The target is a putative pterin-4-alpha-carbinolamine dehydratase from Stanieria cyanosphaera, or possibly one domain of it. Its site is a largely helical surface that mixes charged side chains with small nonpolar patches, and the binder is an antibody Fv. All structures and binding outcomes here are computed predictions, and none has been measured.

Target sequence: MFLLSQKILKFLVAFGVTLLLFNNIKIVKANAETMLMNQTEINQQIQSLSGWTTDGKKITRTFKFKDFVDAIAFVNKLVEPAEAAGHHPDLSISYNKVTVNLTTHDAGGITQKDFDLAQQITQLAE

Starting heavy and light chains: VH: EVKLLESGGGLVKPGGSLKLSCTASGINLSNWTLSWVRQIPEKRLEWVASISLIDSTNYPDSVAGRFTISRDNVRNILYLQMSSLRSEDTALYYCARGLFLDYWGQGTLVTVSS VL: DIVMTQAAFSNPVTLGTSASISCRSTKSLLDSNGITQLYWYLQKPGQSPQLLIYQLSNRASGVPNRFSSSGSGTDFTLRISRVEAEDVGVYYCAQLDEESKTFGGGTKLEIK

Backbone model:
Amino acid sequence: MFLLSQKILKFLVAFGVTLLLFNNIKIVKANAETMLMNQTEINQQIQSLSGWTTDGKKITRTFKFKDFVDAIAFVNKLVEPAEAAGHHPDLSISYNKVTVNLTTHDAGGITQKDFDLAQQITQLAE
Amino acid sequence: EVKLLESGGGLVKPGGSLKLSCTASGINLSNWTLSWVRQIPEKRLEWVASISLIDSTNYPDSVAGRFTISRDNVRNILYLQMSSLRSEDTALYYCARGLFLDYWGQGTLVTVSS
Amino acid sequence: DIVMTQAAFSNPVTLGTSASISCRSTKSLLDSNGITQLYWYLQKPGQSPQLLIYQLSNRASGVPNRFSSSGSGTDFTLRISRVEAEDVGVYYCAQLDEESKTFGGGTKLEIK
Repeated sequence: MFLLSQKILKFLVAFGVTLLLFNNIKIVKANAETMLMNQTEINQQIQSLSGWTTDGKKITRTFKFKDFVDAIAFVNKLVEPAEAAGHHPDLSISYNKVTVNLTTHDAGGITQKDFDLAQQITQLAE
Repeated sequence: EVKLLESGGGLVKPGGSLKLSCTASGINLSNWTLSWVRQIPEKRLEWVASISLIDSTNYPDSVAGRFTISRDNVRNILYLQMSSLRSEDTALYYCARGLFLDYWGQGTLVTVSS
Repeated sequence: DIVMTQAAFSNPVTLGTSASISCRSTKSLLDSNGITQLYWYLQKPGQSPQLLIYQLSNRASGVPNRFSSSGSGTDFTLRISRVEAEDVGVYYCAQLDEESKTFGGGTKLEIK
């Protein structure tokens, strides 16, 4: 459900108490739905990110390093951008490989937050 | 235990140059955004430089073109190169860690005076 | 630049009572991630600033729960319940955008 009804907006203007209730419900719903990316948007953005793949629910990349020391150094660099964004990847570490998964759980799929953080993570690996 | 220690402050004449250092122990500076913030005694705090994880730098207009932030991640040292100093640059200069500025050194005093 | 405004002095408080310190920004501090990027610092006499609150309402490590912060996109309040003598100092609010960081002028906490 990607569209807001203009008739709902009209009712919000008409009733102060109803406006507050509709605003709270609509803000939560609209944020979740307007944050979700459609398949065309996902396909366009994934093409601009080297090495990332998607299953439509999350985006994923595995980074390979020279050794475990470099893999852990990379993981440590993820802390600041993830904390600042309030958005955190799922990580798996297998020796010199770090697999990064990004999704927006409270939206139920992929949002711009996932791609924004993926771009920062990609720059830290270069 | 994290420790940040600024050094290199002192008395300098207007138009002069000075390089500040911030040495760190207990953390690896390569993992953090880093900033310089200055304070005129008993007055406001003023941000003057930041360097990101990818070495992108930012400065306010008041010091842009005169101050340069840099770091040596091997030696774990943050620098502030100051040039064309003015009397209004007189302040206590702090280094601070992270996007949240969550740890500060004790500061080094720079006095710009004839 | 976003201007952060504070009164220079709080209303004086009795030890053990509550204090409130106000801060106002000229623009909303709500970011595109839905996080309000408002920060509070305490500078005790003779010390460097210390982080108290990050991202509107999160207490920094080691900060007692008698410190709390709330607000909207432009109006913010730091509350200190059960004020102690060690709480004396100057309280700064800040916004820490990547390209521009600005601090309020500071509010000195006064005890009766």

Numbering runs sequentially along each chain rather than following an antibody scheme. At the start, heavy Thr33 and Leu99 hydrogen-bond to target Glu80, and heavy Phe100 lies against target Glu83 and Ala84. Heavy Asn31 and Leu53 meet target Asn76 and Leu124, respectively, while the light chain reaches target Ala84, Ala85 and Lys113. Each design is compared with the parent sequence, the best one so far.

## Heavy position 99

Does heavy Leu99→Asn leave predicted affinity intact? No, it drops sharply.

In the parent, this CDR-H3 leucine packs against target Glu80 and hydrogen-bonds to it through the backbone. The variant has no reliable pose. Asparagine could still offer the backbone bond, so the likelier loss is leucine's nonpolar surface.

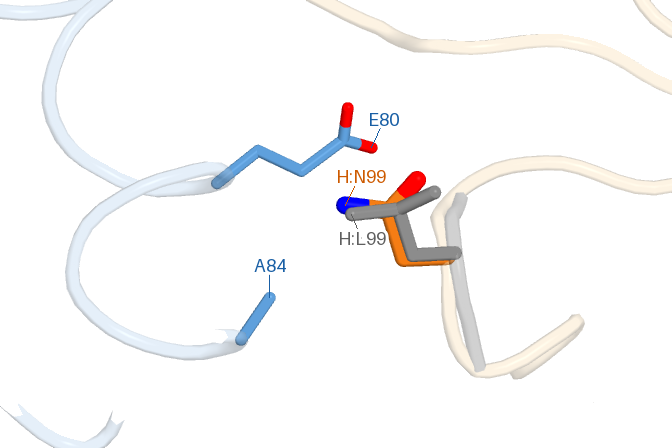
Heavy Leu99→Asn is overlaid on the parent pose near target Glu80 and Ala84, with the old side chain gray, the new one orange and target residues blue. Only one of the repeated predictions is pictured each time, with dashes for its possible hydrogen bonds; the text counts only contacts that most of the models share.

## Heavy position 53

Does the heavy Leu53→Ile variant gain or lose predicted affinity? It loses a great deal.

Leu53 in CDR-H2 rests against target Leu124, but with isoleucine the Fv cannot be placed with confidence. The two are equally large and similarly hydrophobic, which suggests that shape matters: isoleucine branches closer to the backbone.

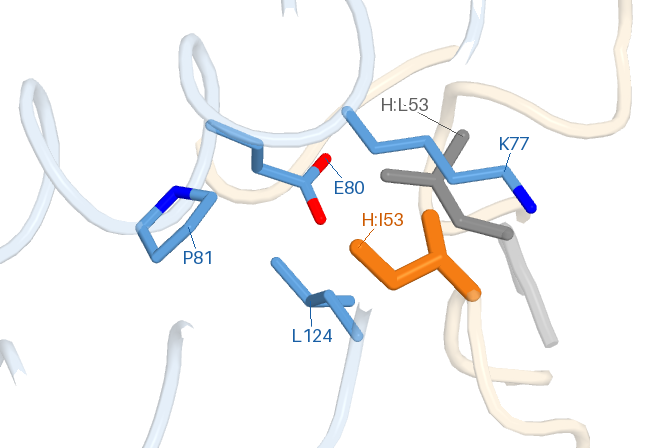
Heavy Leu53→Ile is shown with target Lys77, Glu80, Pro81 and Leu124.

## Heavy positions 31, 33 and 99

Is heavy Asn31→Gly/Thr33→Ala/Leu99→Trp predicted to strengthen binding? No, binding gets much weaker.

No dependable pose emerges. Glycine removes the side chain that meets target Asn76, alanine lacks the hydroxyl that bonds to target Glu80, and tryptophan adds bulk beside that glutamate. Any of these could be responsible.

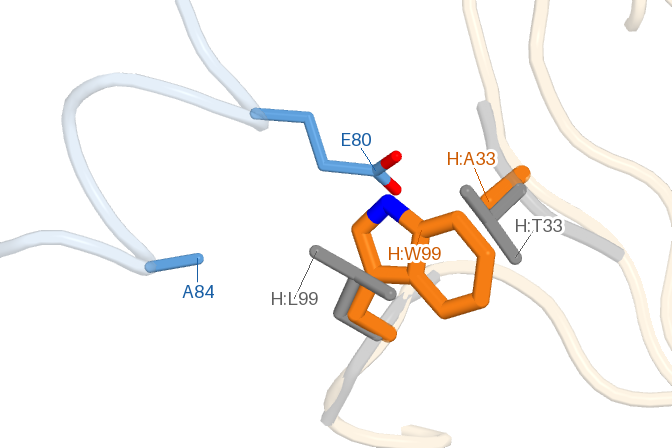
Heavy Leu99→Trp and Thr33→Ala are overlaid on the parent pose near target Glu80 and Ala84.

## Heavy 55 and light 101

Say whether heavy Asp55→Ser/light Lys101→Phe raises predicted binding. It doesn't; it lowers it.

Neither parent residue, in CDR-H2 and CDR-L3 respectively, touches the target consistently. The variant's pose is nevertheless uncertain, and the contacts do not explain why.

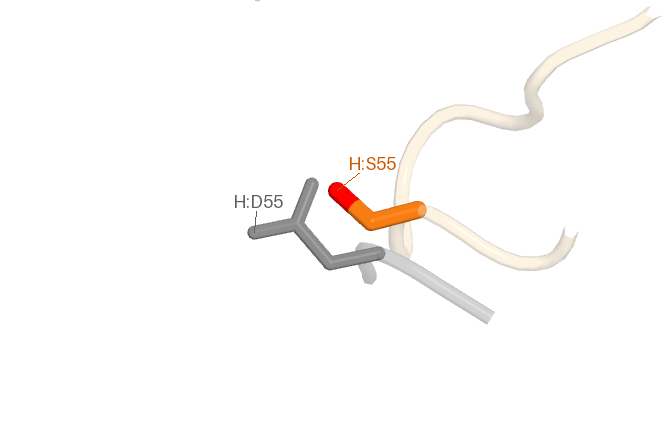
Heavy Asp55→Ser is shown, with no target residue near enough to draw.

## Light position 33

Does light Asn33→Val reduce predicted binding? Yes, it reduces it greatly.

Asn33 in CDR-L1 packs on target Ala85, and its backbone hydrogen-bonds to target Lys113. Valine yields no trustworthy pose. Its branched, nonpolar side chain may suit these partly charged surroundings poorly, or shift the backbone that makes the bond.

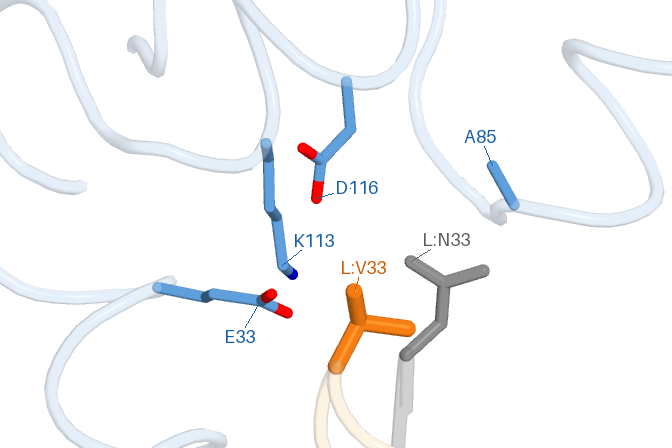
Light Asn33→Val is shown with target Glu33, Ala85, Lys113 and Asp116.

## Heavy 98 and light 97

Is heavy Gly98→Ala/light Asp97→Ser expected to hurt or help binding? It helps, and this design becomes the parent sequence.

Heavy position 98 only grazes target Glu80 before and after, and light position 97 makes no lasting contact. The new packing appears elsewhere, between heavy Trp32 and target Glu80. Alanine may stiffen CDR-H3, and removing an aspartate may ease the approach to an acidic patch, but their contributions cannot be separated.

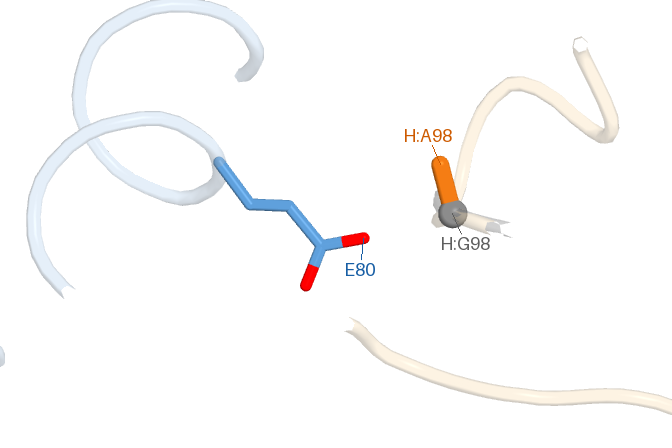
Heavy Gly98→Ala is shown near target Glu80, with the old binder overlaid on the new pose.

## Light position 101

Does light Lys101→Phe leave predicted affinity intact? No, affinity actually increases, and the substitution is carried forward.

Neither side chain holds a steady target contact, yet the pose shifts. Heavy Leu53 now packs on target Glu80, and heavy Leu99 spreads onto target Glu83 and Ala84. In exchange, Leu99 loses its backbone bond and heavy Phe100 leaves target Ala84. The benefit seems indirect and may depend on context, since the same substitution fared worse when paired with heavy Asp55→Ser in the starting sequence.

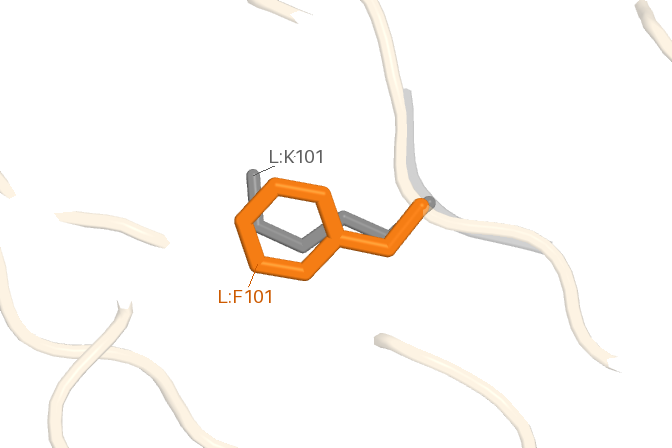
Light Lys101→Phe is shown with the old binder overlaid on the new pose and no target residue near enough to draw.

## Heavy 30 and light 34

Does the heavy Ser30→Lys/light Gly34→Asn variant gain or lose predicted affinity? It loses heavily.

Heavy Ser30 only brushes target Lys77, as light Gly34 does target Ala30, and the variant finds no convincing pose. The new lysine may repel Lys77, or the light loop may need glycine's small size and flexibility.

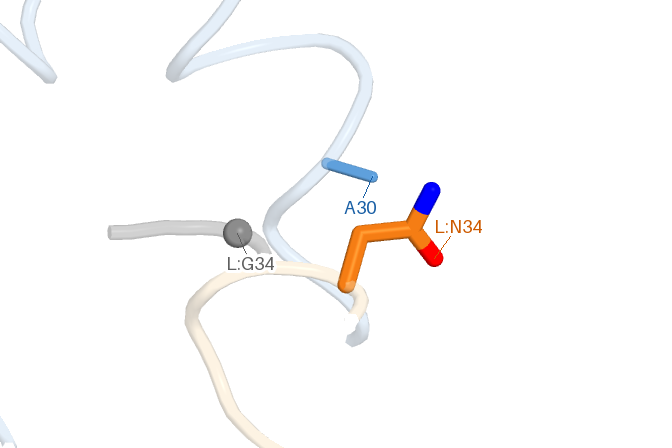
Light Gly34→Asn is shown beside target Ala30.

## Heavy position 55

Does heavy Asp55→Ser strengthen predicted binding? No, binding stays about the same, and the parent is retained.

The pose moves, but neither aspartate nor serine engages the target steadily. In this parent, the negative charge appears to matter little.

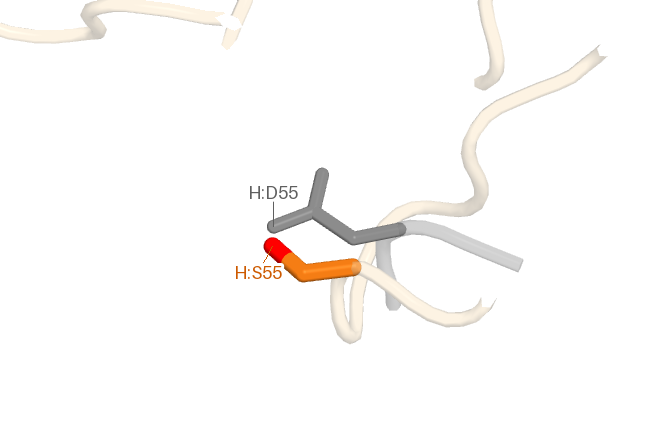
Heavy Asp55→Ser is shown, with no target residue within drawing range.

## Heavy 54 and light 31

Say whether heavy Ile54→Leu/light Asp31→Ile raises predicted binding. It doesn't; it lowers it.

Heavy Leu54 packs on target Gln123 and Leu124, which isoleucine only skimmed. Light Ile31 meets target Thr18, whereas aspartate lay just within reach of target Ala84. As the pose shifts, heavy Leu53 trades target Glu80 for Pro81. Heavy Leu99 regains its backbone bond but leaves target Glu83 and Ala84, and heavy Phe100 returns to Ala84. The new contacts at the edges may not make up for this central rearrangement.

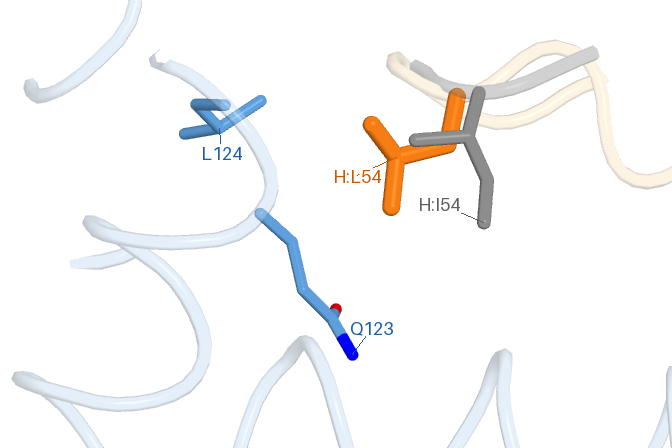
Heavy Ile54→Leu is shown near target Gln123 and Leu124, with the old binder overlaid on the new pose.

## Light position 35

Does light Ile35→Thr reduce predicted binding? Yes, by a wide margin.

Ile35 makes only glancing contact with target Ala85, yet threonine leaves the pose unresolved. So slight a contact hardly explains the loss; the larger hydrophobic side chain may support CDR-L1 itself.

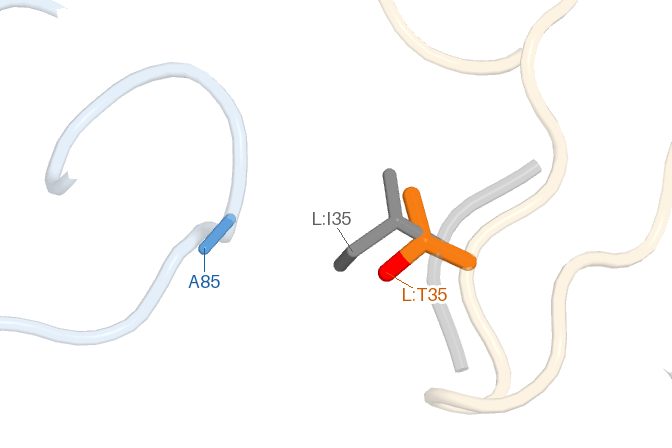
Light Ile35→Thr is overlaid on the parent pose beside target Ala85.

## Heavy 100 and light 37

Is heavy Phe100→Arg/light Gln37→Lys expected to hurt or help binding? It hurts badly.

In the parent, heavy Phe100 packs on target Glu83, and light Gln37 hydrogen-bonds to the backbone of target Ala84. The variant has no credible pose. Positive charges might seem suited to an acidic site, but here they probably replace ring packing and an amide bond poorly.

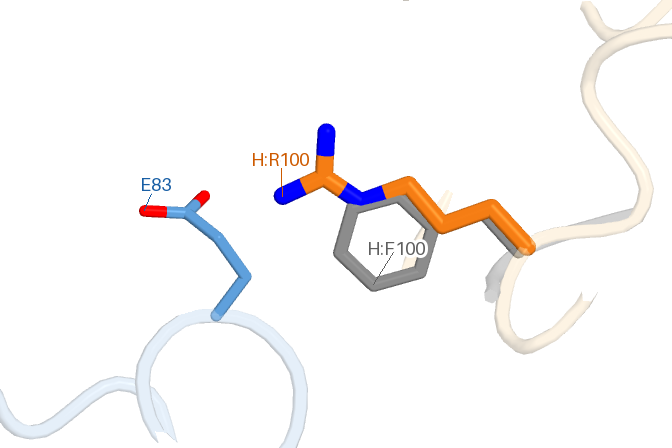
Heavy Phe100→Arg is overlaid on the parent pose beside target Glu83.

## Heavy positions 33 and 100

Does heavy Thr33→Glu/Phe100→Lys leave predicted affinity intact? No, it falls steeply.

Again the Fv cannot be placed reliably. Glutamate replaces a hydroxyl that bonds to target Glu80 with a charge likely to repel it, while lysine removes the ring from target Glu83. Either could account for the drop.

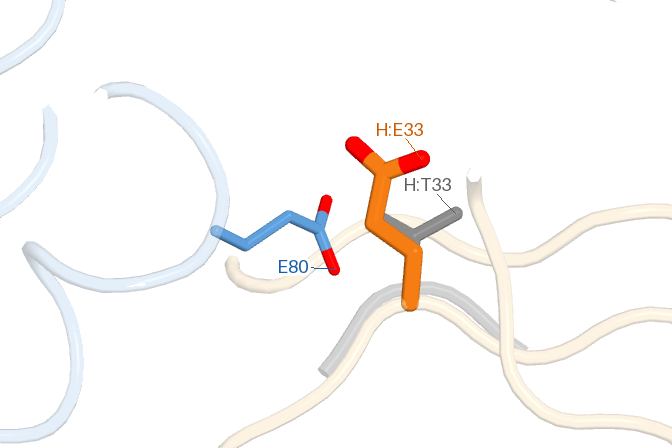
Heavy Thr33→Glu is overlaid on the parent pose beside target Glu80.

## Heavy positions 33 and 99

Does the heavy Thr33→Ser/Leu99→Phe variant gain or lose predicted affinity? It loses affinity.

Serine preserves threonine's backbone and side-chain hydrogen bonds to target Glu80. Phe99 packs on Glu80 and bonds to it through the backbone, but lacks leucine's contacts with target Glu83 and Ala84. In the shifted pose, heavy Phe100 gains Ala84 and heavy Leu53 loses Glu80. A poorer fit of the ring is plausible, although threonine's missing methyl group may also count.

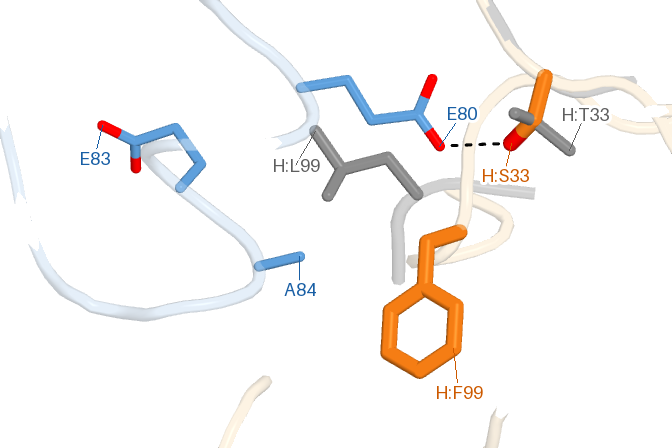
Heavy Leu99→Phe and Thr33→Ser are shown with target Glu80, Glu83 and Ala84.

## Heavy positions 34, 52 and 54

Is heavy Leu34→Met/Ser52→Asn/Ile54→Leu predicted to strengthen binding? Yes, it strengthens binding, and all three substitutions enter the parent sequence.

The pose adjusts, and Leu54 settles against target Leu124, where isoleucine scarcely reached. Positions 34 and 52 make no steady contact before or after, though they may shape their loops. The hydrophobic contact is an attractive explanation, but Ile54→Leu also appears in an earlier, weaker design and cannot take sole credit.

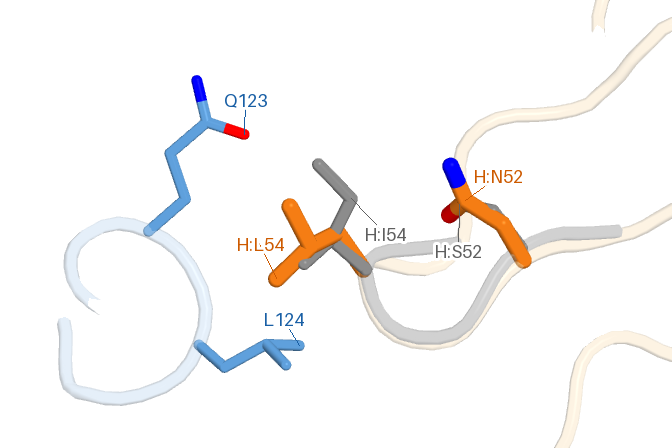
Heavy Ile54→Leu and Ser52→Asn are shown with target Gln123 and Leu124.

## Heavy 32 and 100, light 30

Say whether heavy Trp32→Thr/Phe100→Ile/light Leu30→Trp raises predicted binding. It doesn't; it lowers it drastically.

Heavy Trp32 covers target Val79 and Glu80, heavy Phe100 rests on target Glu83, and light Leu30 has no consistent contact. The variant gives no well-defined pose. Losing both aromatic rings is a plausible cause, though the added light-chain bulk could contribute.

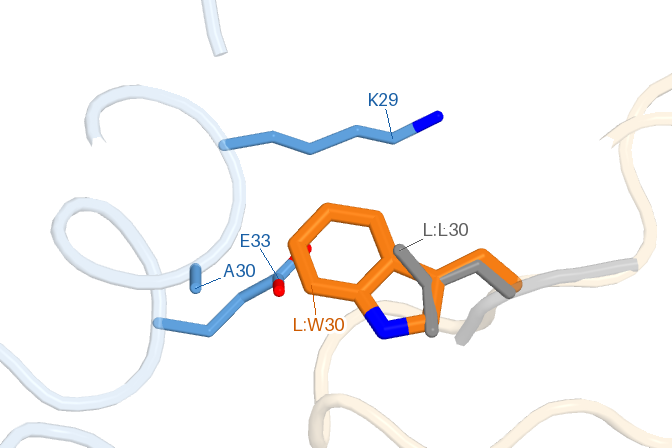
Light Leu30→Trp is overlaid on the parent pose near target Lys29, Ala30 and Glu33.

## The resulting antibody

The best design carries heavy Leu34→Met/Ser52→Asn/Ile54→Leu/Gly98→Ala and light Asp97→Ser/Lys101→Phe. It is predicted to bind far better than the starting antibody, with a confidently modelled interface.

Final heavy and light chains: VH: EVKLLESGGGLVKPGGSLKLSCTASGINLSNWTMSWVRQIPEKRLEWVASINLLDSTNYPDSVAGRFTISRDNVRNILYLQMSSLRSEDTALYYCARALFLDYWGQGTLVTVSS VL: DIVMTQAAFSNPVTLGTSASISCRSTKSLLDSNGITQLYWYLQKPGQSPQLLIYQLSNRASGVPNRFSSSGSGTDFTLRISRVEAEDVGVYYCAQLSEESFTFGGGTKLEIK

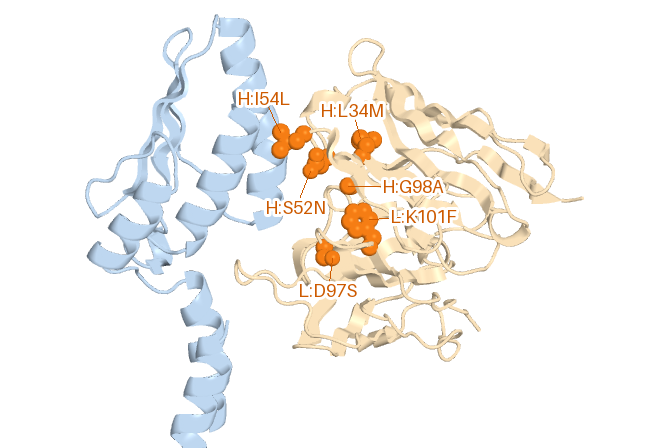
The final complex shows the target in pale blue and the binder in pale orange, with side chains that differ from the start as orange spheres.

## What the target wants

The predictions favor a binder centered on the target's helical stretch from Asn76 to Ala85. Target Glu80 takes hydrogen bonds from a small hydroxyl residue at heavy 33, with threonine preferred so far. Around it, the favored packing comes from heavy Trp32 on target Val79 and Glu80, heavy Leu99 across target Glu80, Glu83 and Ala84, and heavy Phe100 on target Glu83. Heavy Asn31 meets target Asn76, and leucines at heavy 53 and 54 cover target Leu124.

On the light chain, the predictions favor amides: Asn33 by target Ala85 and Lys113, Gln37 bonding to the backbone of target Ala84, and Gln55 to that of Glu83 and Ala84. Hydrophobic Ile35 and Phe101 are also favored, probably for indirect reasons.

The clearest substitutions to avoid are asparagine at heavy 99, isoleucine at heavy 53, valine at light 33 and threonine at light 35. Combined substitutions also argue, less directly, against charges at heavy 33 or 100, aromatic bulk at heavy 99 and removal of the existing rings. Although the site is acidic at its center, the predictions favor well-shaped nonpolar packing and neutral hydrogen-bond donors there over added positive charge.